The target was an SRPBCC family protein from Halobacteria.

Target sequence: MPQLSFDRTYDAPRAAVWAVVSDPDVYQRVAPNLDVVEVLEGTGGDTVRRCVDTDGNEWTEAATYWTDGEGFGMAVDVASSGFHRRFFSRFEGEWRLESTGDGTRVTVAFDYDTKYGPVGWLVSKVLASRAPSMVDEIFDGWATELRERAAGVA

Starting minibinder sequence: DDDSDIELLEEVLEPGRHGNLLKYRGDMFVVQVEQKGDKLTVSVYDLDEEVQFTRVFDKNFEELTRAIARYYGRRVFRRYRRYARRHFRHRRRR

All structures and outcomes described here came from computation, so gains and losses refer to predicted interfaces and not to measured affinities.

The first round changed leucine 47 to phenylalanine in the starting design, which served as the initial reference. This binder leucine sat in a loop and rested against the target's Arg86, Phe87, Tyr116 and Val119. The result was a large predicted loss. The variant could not be placed on the target with any confidence, so no new contacts could be assigned. Phenylalanine retains leucine's hydrophobic character, but its broad, rigid ring may have been a poor match for the space available.

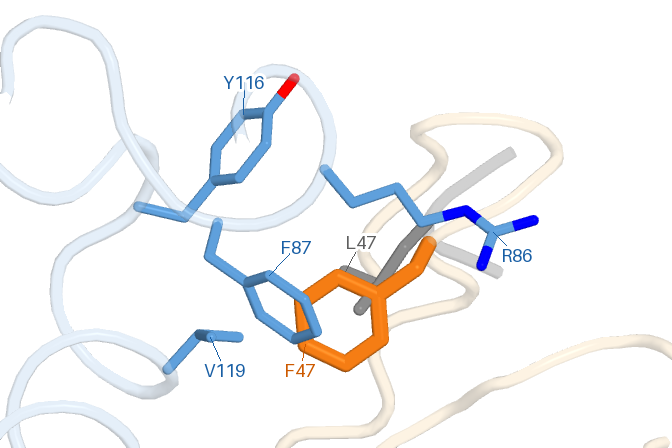
Leucine 47 to phenylalanine beside the target's Arg86, Phe87, Tyr116 and Val119, with the old side chain in gray, the new one in orange and target residues in blue. Each close-up shows one of several predicted models, with close polar atoms joined by dashes; the text follows the consensus of the predictions, so the two can differ.

The second round changed phenylalanine 61 to proline, in a binder loop that had no consistent contact with the target. This brought a predicted gain, and the variant became the reference. Pro61 also stayed clear of the target, and elsewhere the binder's Gln32 lost touch with the target's Trp121. The contacts did not explain the gain. Because proline restricts backbone rotation, it may have helped to fix the shape of the loop.

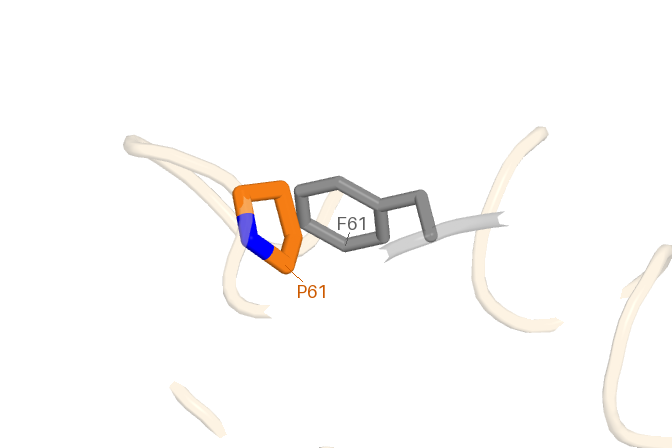
Phenylalanine 61 to proline, with the old binder overlaid on the new pose and no target residue near enough to show.

Next came glutamine 32 to histidine, on the binder's third strand, where the glutamine lay against the target's Pro118. A predicted gain followed, and the histidine was carried forward alongside Pro61. His32 touched both Pro118 and Trp121, while the binder's Leu47 picked up a contact with the target's Tyr116. A flat imidazole ring can fit against proline and tryptophan rings while remaining partly exposed to water, which plausibly suited this part of the target's helix.

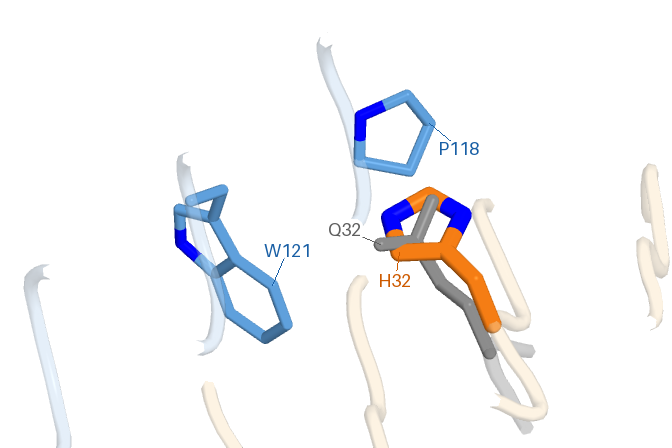
Glutamine 32 to histidine, shown with the target's Pro118 and Trp121.

The fourth round changed leucine 47 to isoleucine. In the reference, the leucine met the target's Arg86, Phe87, Tyr116 and Val119. The replacement produced a large predicted loss. Ile47 packed only against Phe87, although it formed a backbone hydrogen bond with the target's Lys115. The binder's Leu21 also parted from Phe87, and its Tyr45 from Tyr116. Isoleucine has the same volume as leucine but branches closer to the backbone, so the shape of the side chain appeared to matter here, beyond its size and hydrophobicity.

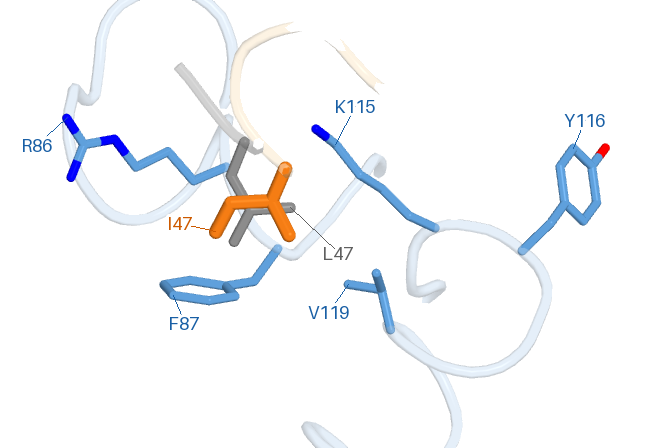
Leucine 47 to isoleucine among the target's Arg86, Phe87, Lys115, Tyr116 and Val119.

The fifth round repeated leucine 47 to phenylalanine, now in the design carrying Pro61 and His32, with the leucine again starting against the target's Arg86, Phe87, Tyr116 and Val119. Once more the predicted loss was large. This time a pose was obtained, in which Phe47 touched Arg86, Phe87 and Val119 but missed Tyr116. The salt bridge between the binder's Glu50 and the target's Lys115 also disappeared. The ring may have disturbed how this region of the binder sat against the target loop bearing Lys115 and Tyr116.

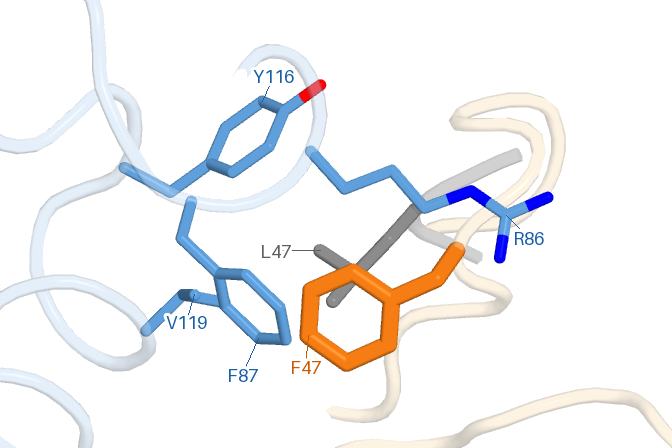
Leucine 47 to phenylalanine, drawn with the target's Arg86, Phe87, Tyr116 and Val119.

In the sixth round the replacement was alanine 67 to arginine, on the binder's first helix, where the alanine made no lasting contact with the target. The design showed a predicted gain and took over as the reference. Arg67 did not engage the target either. The binder's Glu50, however, gained a backbone hydrogen bond with the target's Tyr116, while Leu47 gave up its contact with that tyrosine. Any benefit was presumably indirect, perhaps because arginine, which is well suited to an exposed helix, subtly altered how the binder's fold settled.

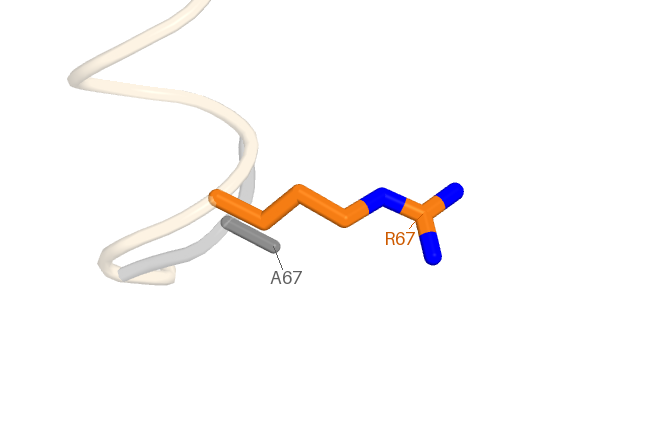
Alanine 67 to arginine, with no target residue within drawing range.

The seventh round took glutamate 14 to histidine on the binder's first strand. The glutamate lay against the target's Trp121 and formed a salt bridge with Lys125. The prediction was essentially unchanged, and the reference stood. His14 packed against both residues without forming the salt bridge. This suggested that the charge pair contributed little, or that the added packing made up for it.

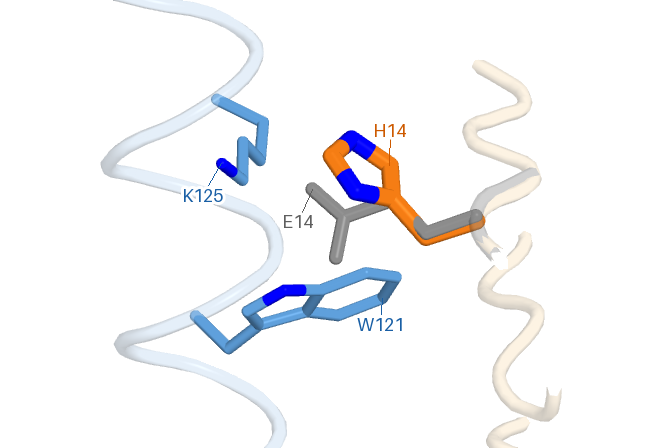
Glutamate 14 to histidine next to the target's Trp121 and Lys125.

The eighth round changed leucine 47 to alanine, at a stage when the leucine's packing partners were the target's Arg86 and Phe87. This gave a predicted loss. Ala47 still touched both, but the surrounding interface rearranged. The binder's Tyr45 formed a hydrogen bond to the backbone of Arg86, and Glu50 formed a salt bridge with the target's Arg85. Meanwhile the binder's Met28, Val30 and Tyr45 lost their packing against Arg86, Val119 and Pro118, respectively. The new polar contacts apparently did not repay that loss. With larger, smaller and differently branched residues all faring worse, leucine seemed to supply the shape that kept its neighbors seated.

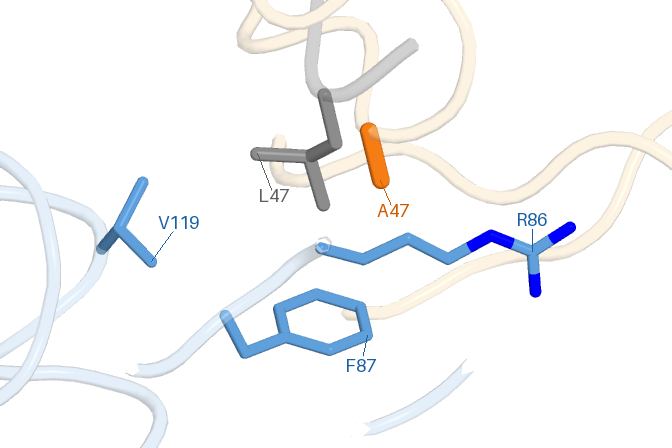
Leucine 47 to alanine, with the target's Arg86, Phe87 and Val119.

Glutamate 10 to glutamine was the ninth replacement. On the binder's first strand, this glutamate touched the target's Val126 and paired with Arg130 in a salt bridge. Neither a predicted gain nor a loss emerged, so the glutamate stayed. Gln10 preserved the Val126 contact but lacked the salt bridge. Since the two side chains are nearly identical in shape, the comparison suggested that this charge added little, as is common for ion pairs exposed to water.

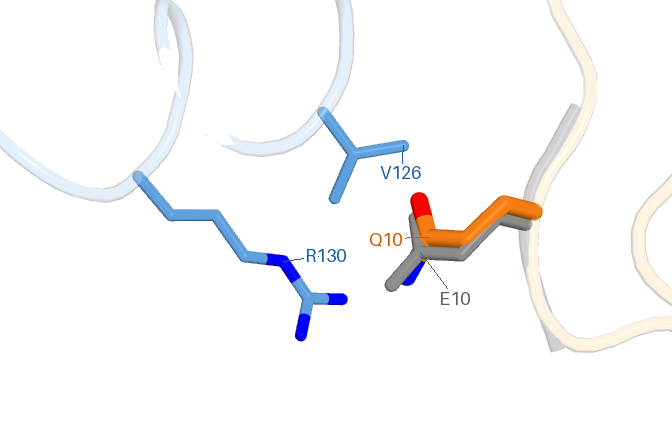
Glutamate 10 to glutamine near the target's Val126 and Arg130.

The tenth round changed glutamate 14 to aspartate, shortening the side chain that touched the target's Trp121 and paired with Lys125. The variant came out about level with the reference and was not adopted. Asp14 retained both interactions and added a hydrogen bond to Trp121. The position evidently had some latitude in side-chain length, and the extra hydrogen bond brought no discernible advantage.

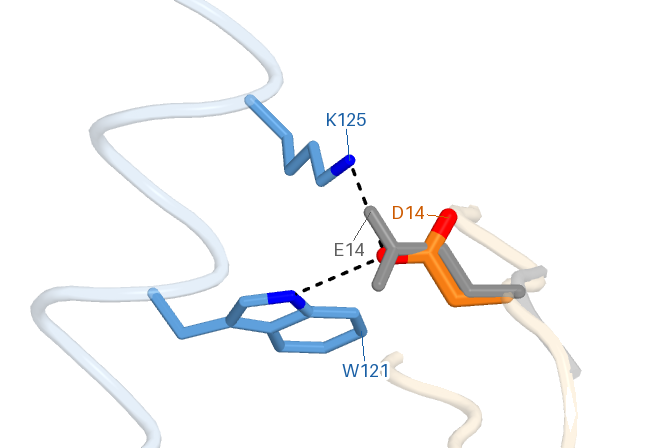
Glutamate 14 to aspartate, shown with the target's Trp121 and Lys125.

The eleventh round changed valine 30 to proline. The valine projected from the binder's third strand onto the target's Val119 and Leu122. A large predicted loss resulted. No reliable arrangement of the complex was found, leaving the proline's contacts unknown. Valine favors strands and suits such a hydrophobic surface, whereas proline lacks the backbone amide hydrogen used in strand pairing. The replacement may therefore have distorted the binder's sheet as well as removing useful packing.

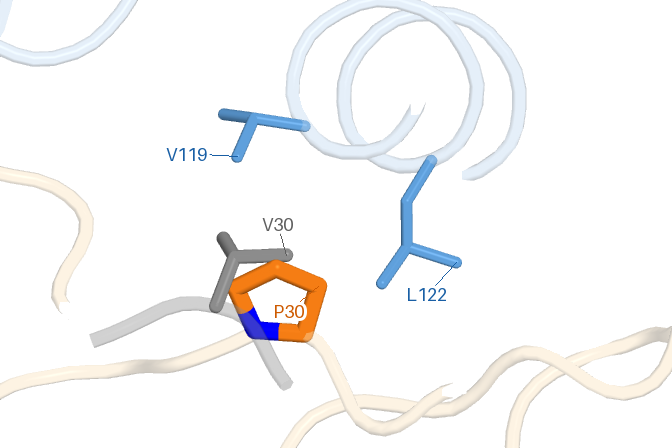
Valine 30 to proline, with the target's Val119 and Leu122.

Valine 51 to leucine followed, on the binder's fifth strand, where the valine only grazed the target's Tyr116. The outcome was a predicted loss. Leu51 had no persistent target contact, yet several other interactions shifted. The binder's Leu21 moved from the target's Phe87 to Leu122, Val12 lost Leu122, and Tyr45 lost Tyr116. The target's Lys115 gained a backbone hydrogen bond with Leu47 and a salt bridge with Asp48. Hydrophobic packing again seemed to count for more than added polar contacts, although why leucine caused the shift was unclear.

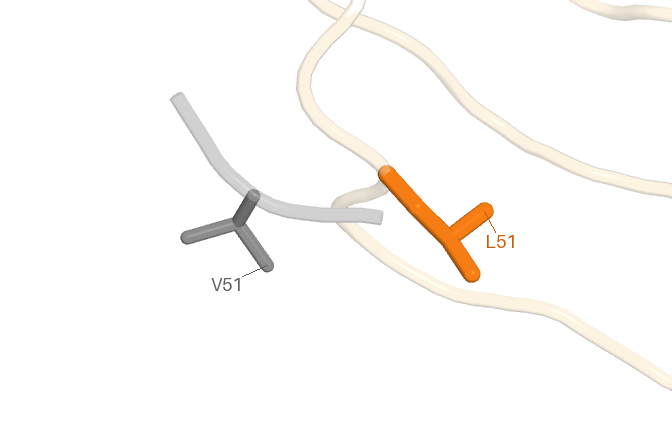
Valine 51 to leucine, with the old binder superimposed on the new pose and no target residue close enough to appear.

The thirteenth round changed glycine 19 to leucine on the binder's second strand. The glycine made only glancing contact with the target's Trp121 and Leu122. The variant registered a predicted loss. Leu19 packed against Pro118, Trp121 and Leu122, and the binder's Leu21 also reached Leu122. At the same time, Val30 lost Leu122 and His32 lost Trp121. The added side chain probably competed with its neighbors for the same surface, implying that glycine had left useful room for the target's helix.

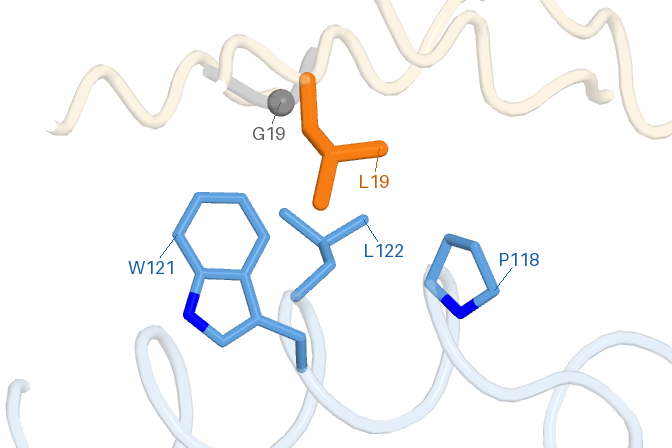
Glycine 19 to leucine beside the target's Pro118, Trp121 and Leu122.

In the fourteenth round, the replacement was histidine 32 to glutamate, at the binder position resting on the target's Pro118 and Trp121. It led to a predicted loss. Glu32 merely brushed those residues. A carboxylate prefers water or a positive partner to these largely nonpolar rings. Together with the earlier comparison against glutamine, this supported the inference that histidine's ring covered the site better than a flexible polar chain.

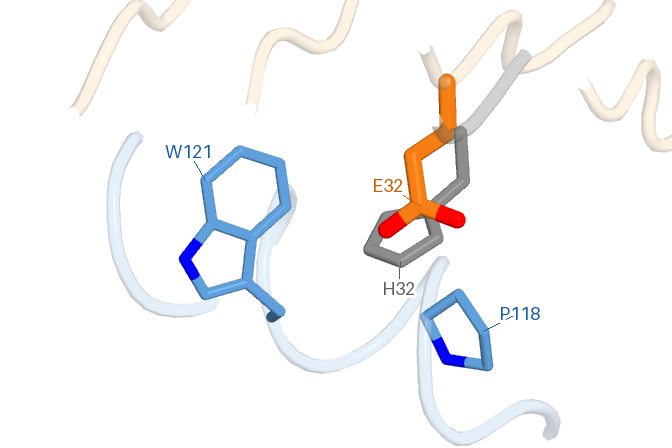
Histidine 32 to glutamate, drawn with the target's Pro118 and Trp121.

The fifteenth round changed valine 51 to phenylalanine, where the binder's valine lay just within reach of the target's Tyr116. The prediction held steady, and the reference was kept. Phe51 likewise only skimmed Tyr116, with no substantial packing between the rings. Its tolerance showed that bulk alone could not account for the earlier loss with leucine.

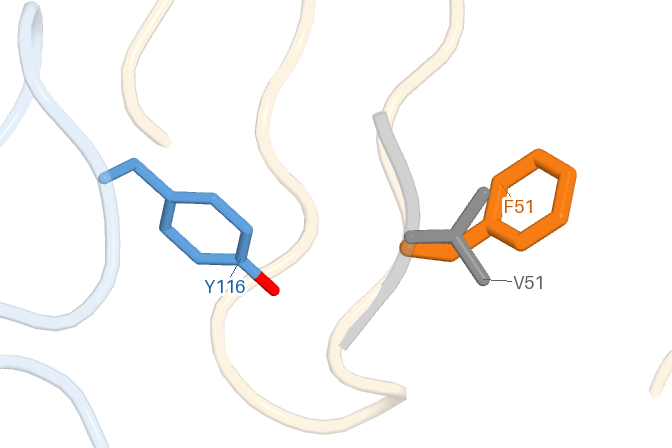
Valine 51 to phenylalanine near the target's Tyr116.

The sixteenth round took glutamate 14 to glutamine, removing the charge from the binder residue that touched the target's Trp121 and paired with Lys125. This made no appreciable difference to the prediction, and glutamate was retained. Gln14 packed against Trp121 and formed a hydrogen bond with it, but the salt bridge was gone. Every residue tried here preserved contact with the tryptophan, while the negative charge appeared dispensable.

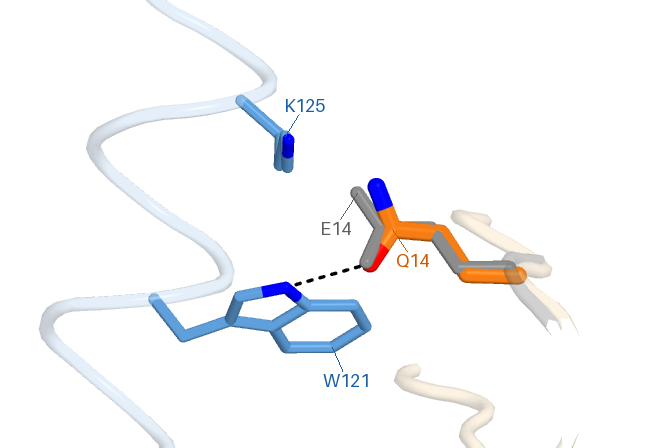
Glutamate 14 to glutamine, with the target's Trp121 and Lys125.

The best design overall was the reference established in the sixth round, combining glutamine 32 to histidine, phenylalanine 61 to proline and alanine 67 to arginine. It showed a large predicted gain over the starting design, and its interface was modelled with confidence.

Final minibinder sequence: DDDSDIELLEEVLEPGRHGNLLKYRGDMFVVHVEQKGDKLTVSVYDLDEEVQFTRVFDKNPEELTRRIARYYGRRVFRRYRRYARRHFRHRRRR

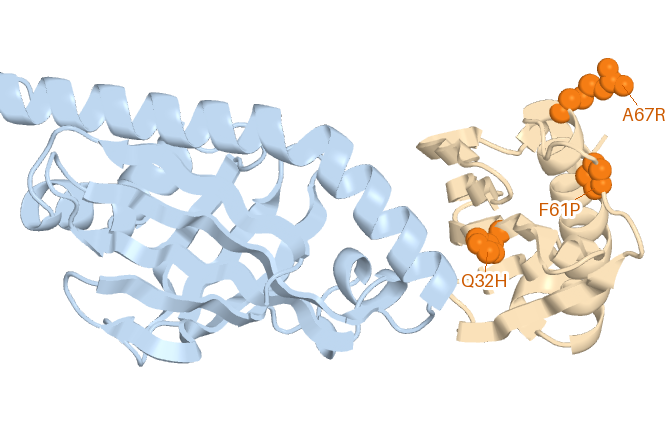
The whole final complex, with the target in pale blue, the binder in pale orange and the side chains that differ from the start as orange spheres.

For this target, the predictions favored a binder sheet presenting a closely fitted, mostly hydrophobic face to the helix running from Pro118 to Val126 and to the nearby Arg86 and Phe87. On the binder, they favored leucine at 47 against Arg86 and Phe87, strand-forming valine at 30 against Val119 and Leu122, a histidine ring at 32 against Pro118 and Trp121, and glycine at 19 to leave room. Val12, Arg17, Leu21, Met28 and Tyr45 completed the packing, and Asp48 and Glu50 paired with the target's Arg86 and Lys115, though none of these binder residues was varied. Positions 10 and 14 accepted the uncharged polar residues tried, while Pro61 and Arg67 were favored without touching the target. The predictions argued against resizing or reshaping Leu47, putting proline at 30 or an acid at 32, placing leucine at 19 or 51, and trading established hydrophobic packing for extra polar contacts.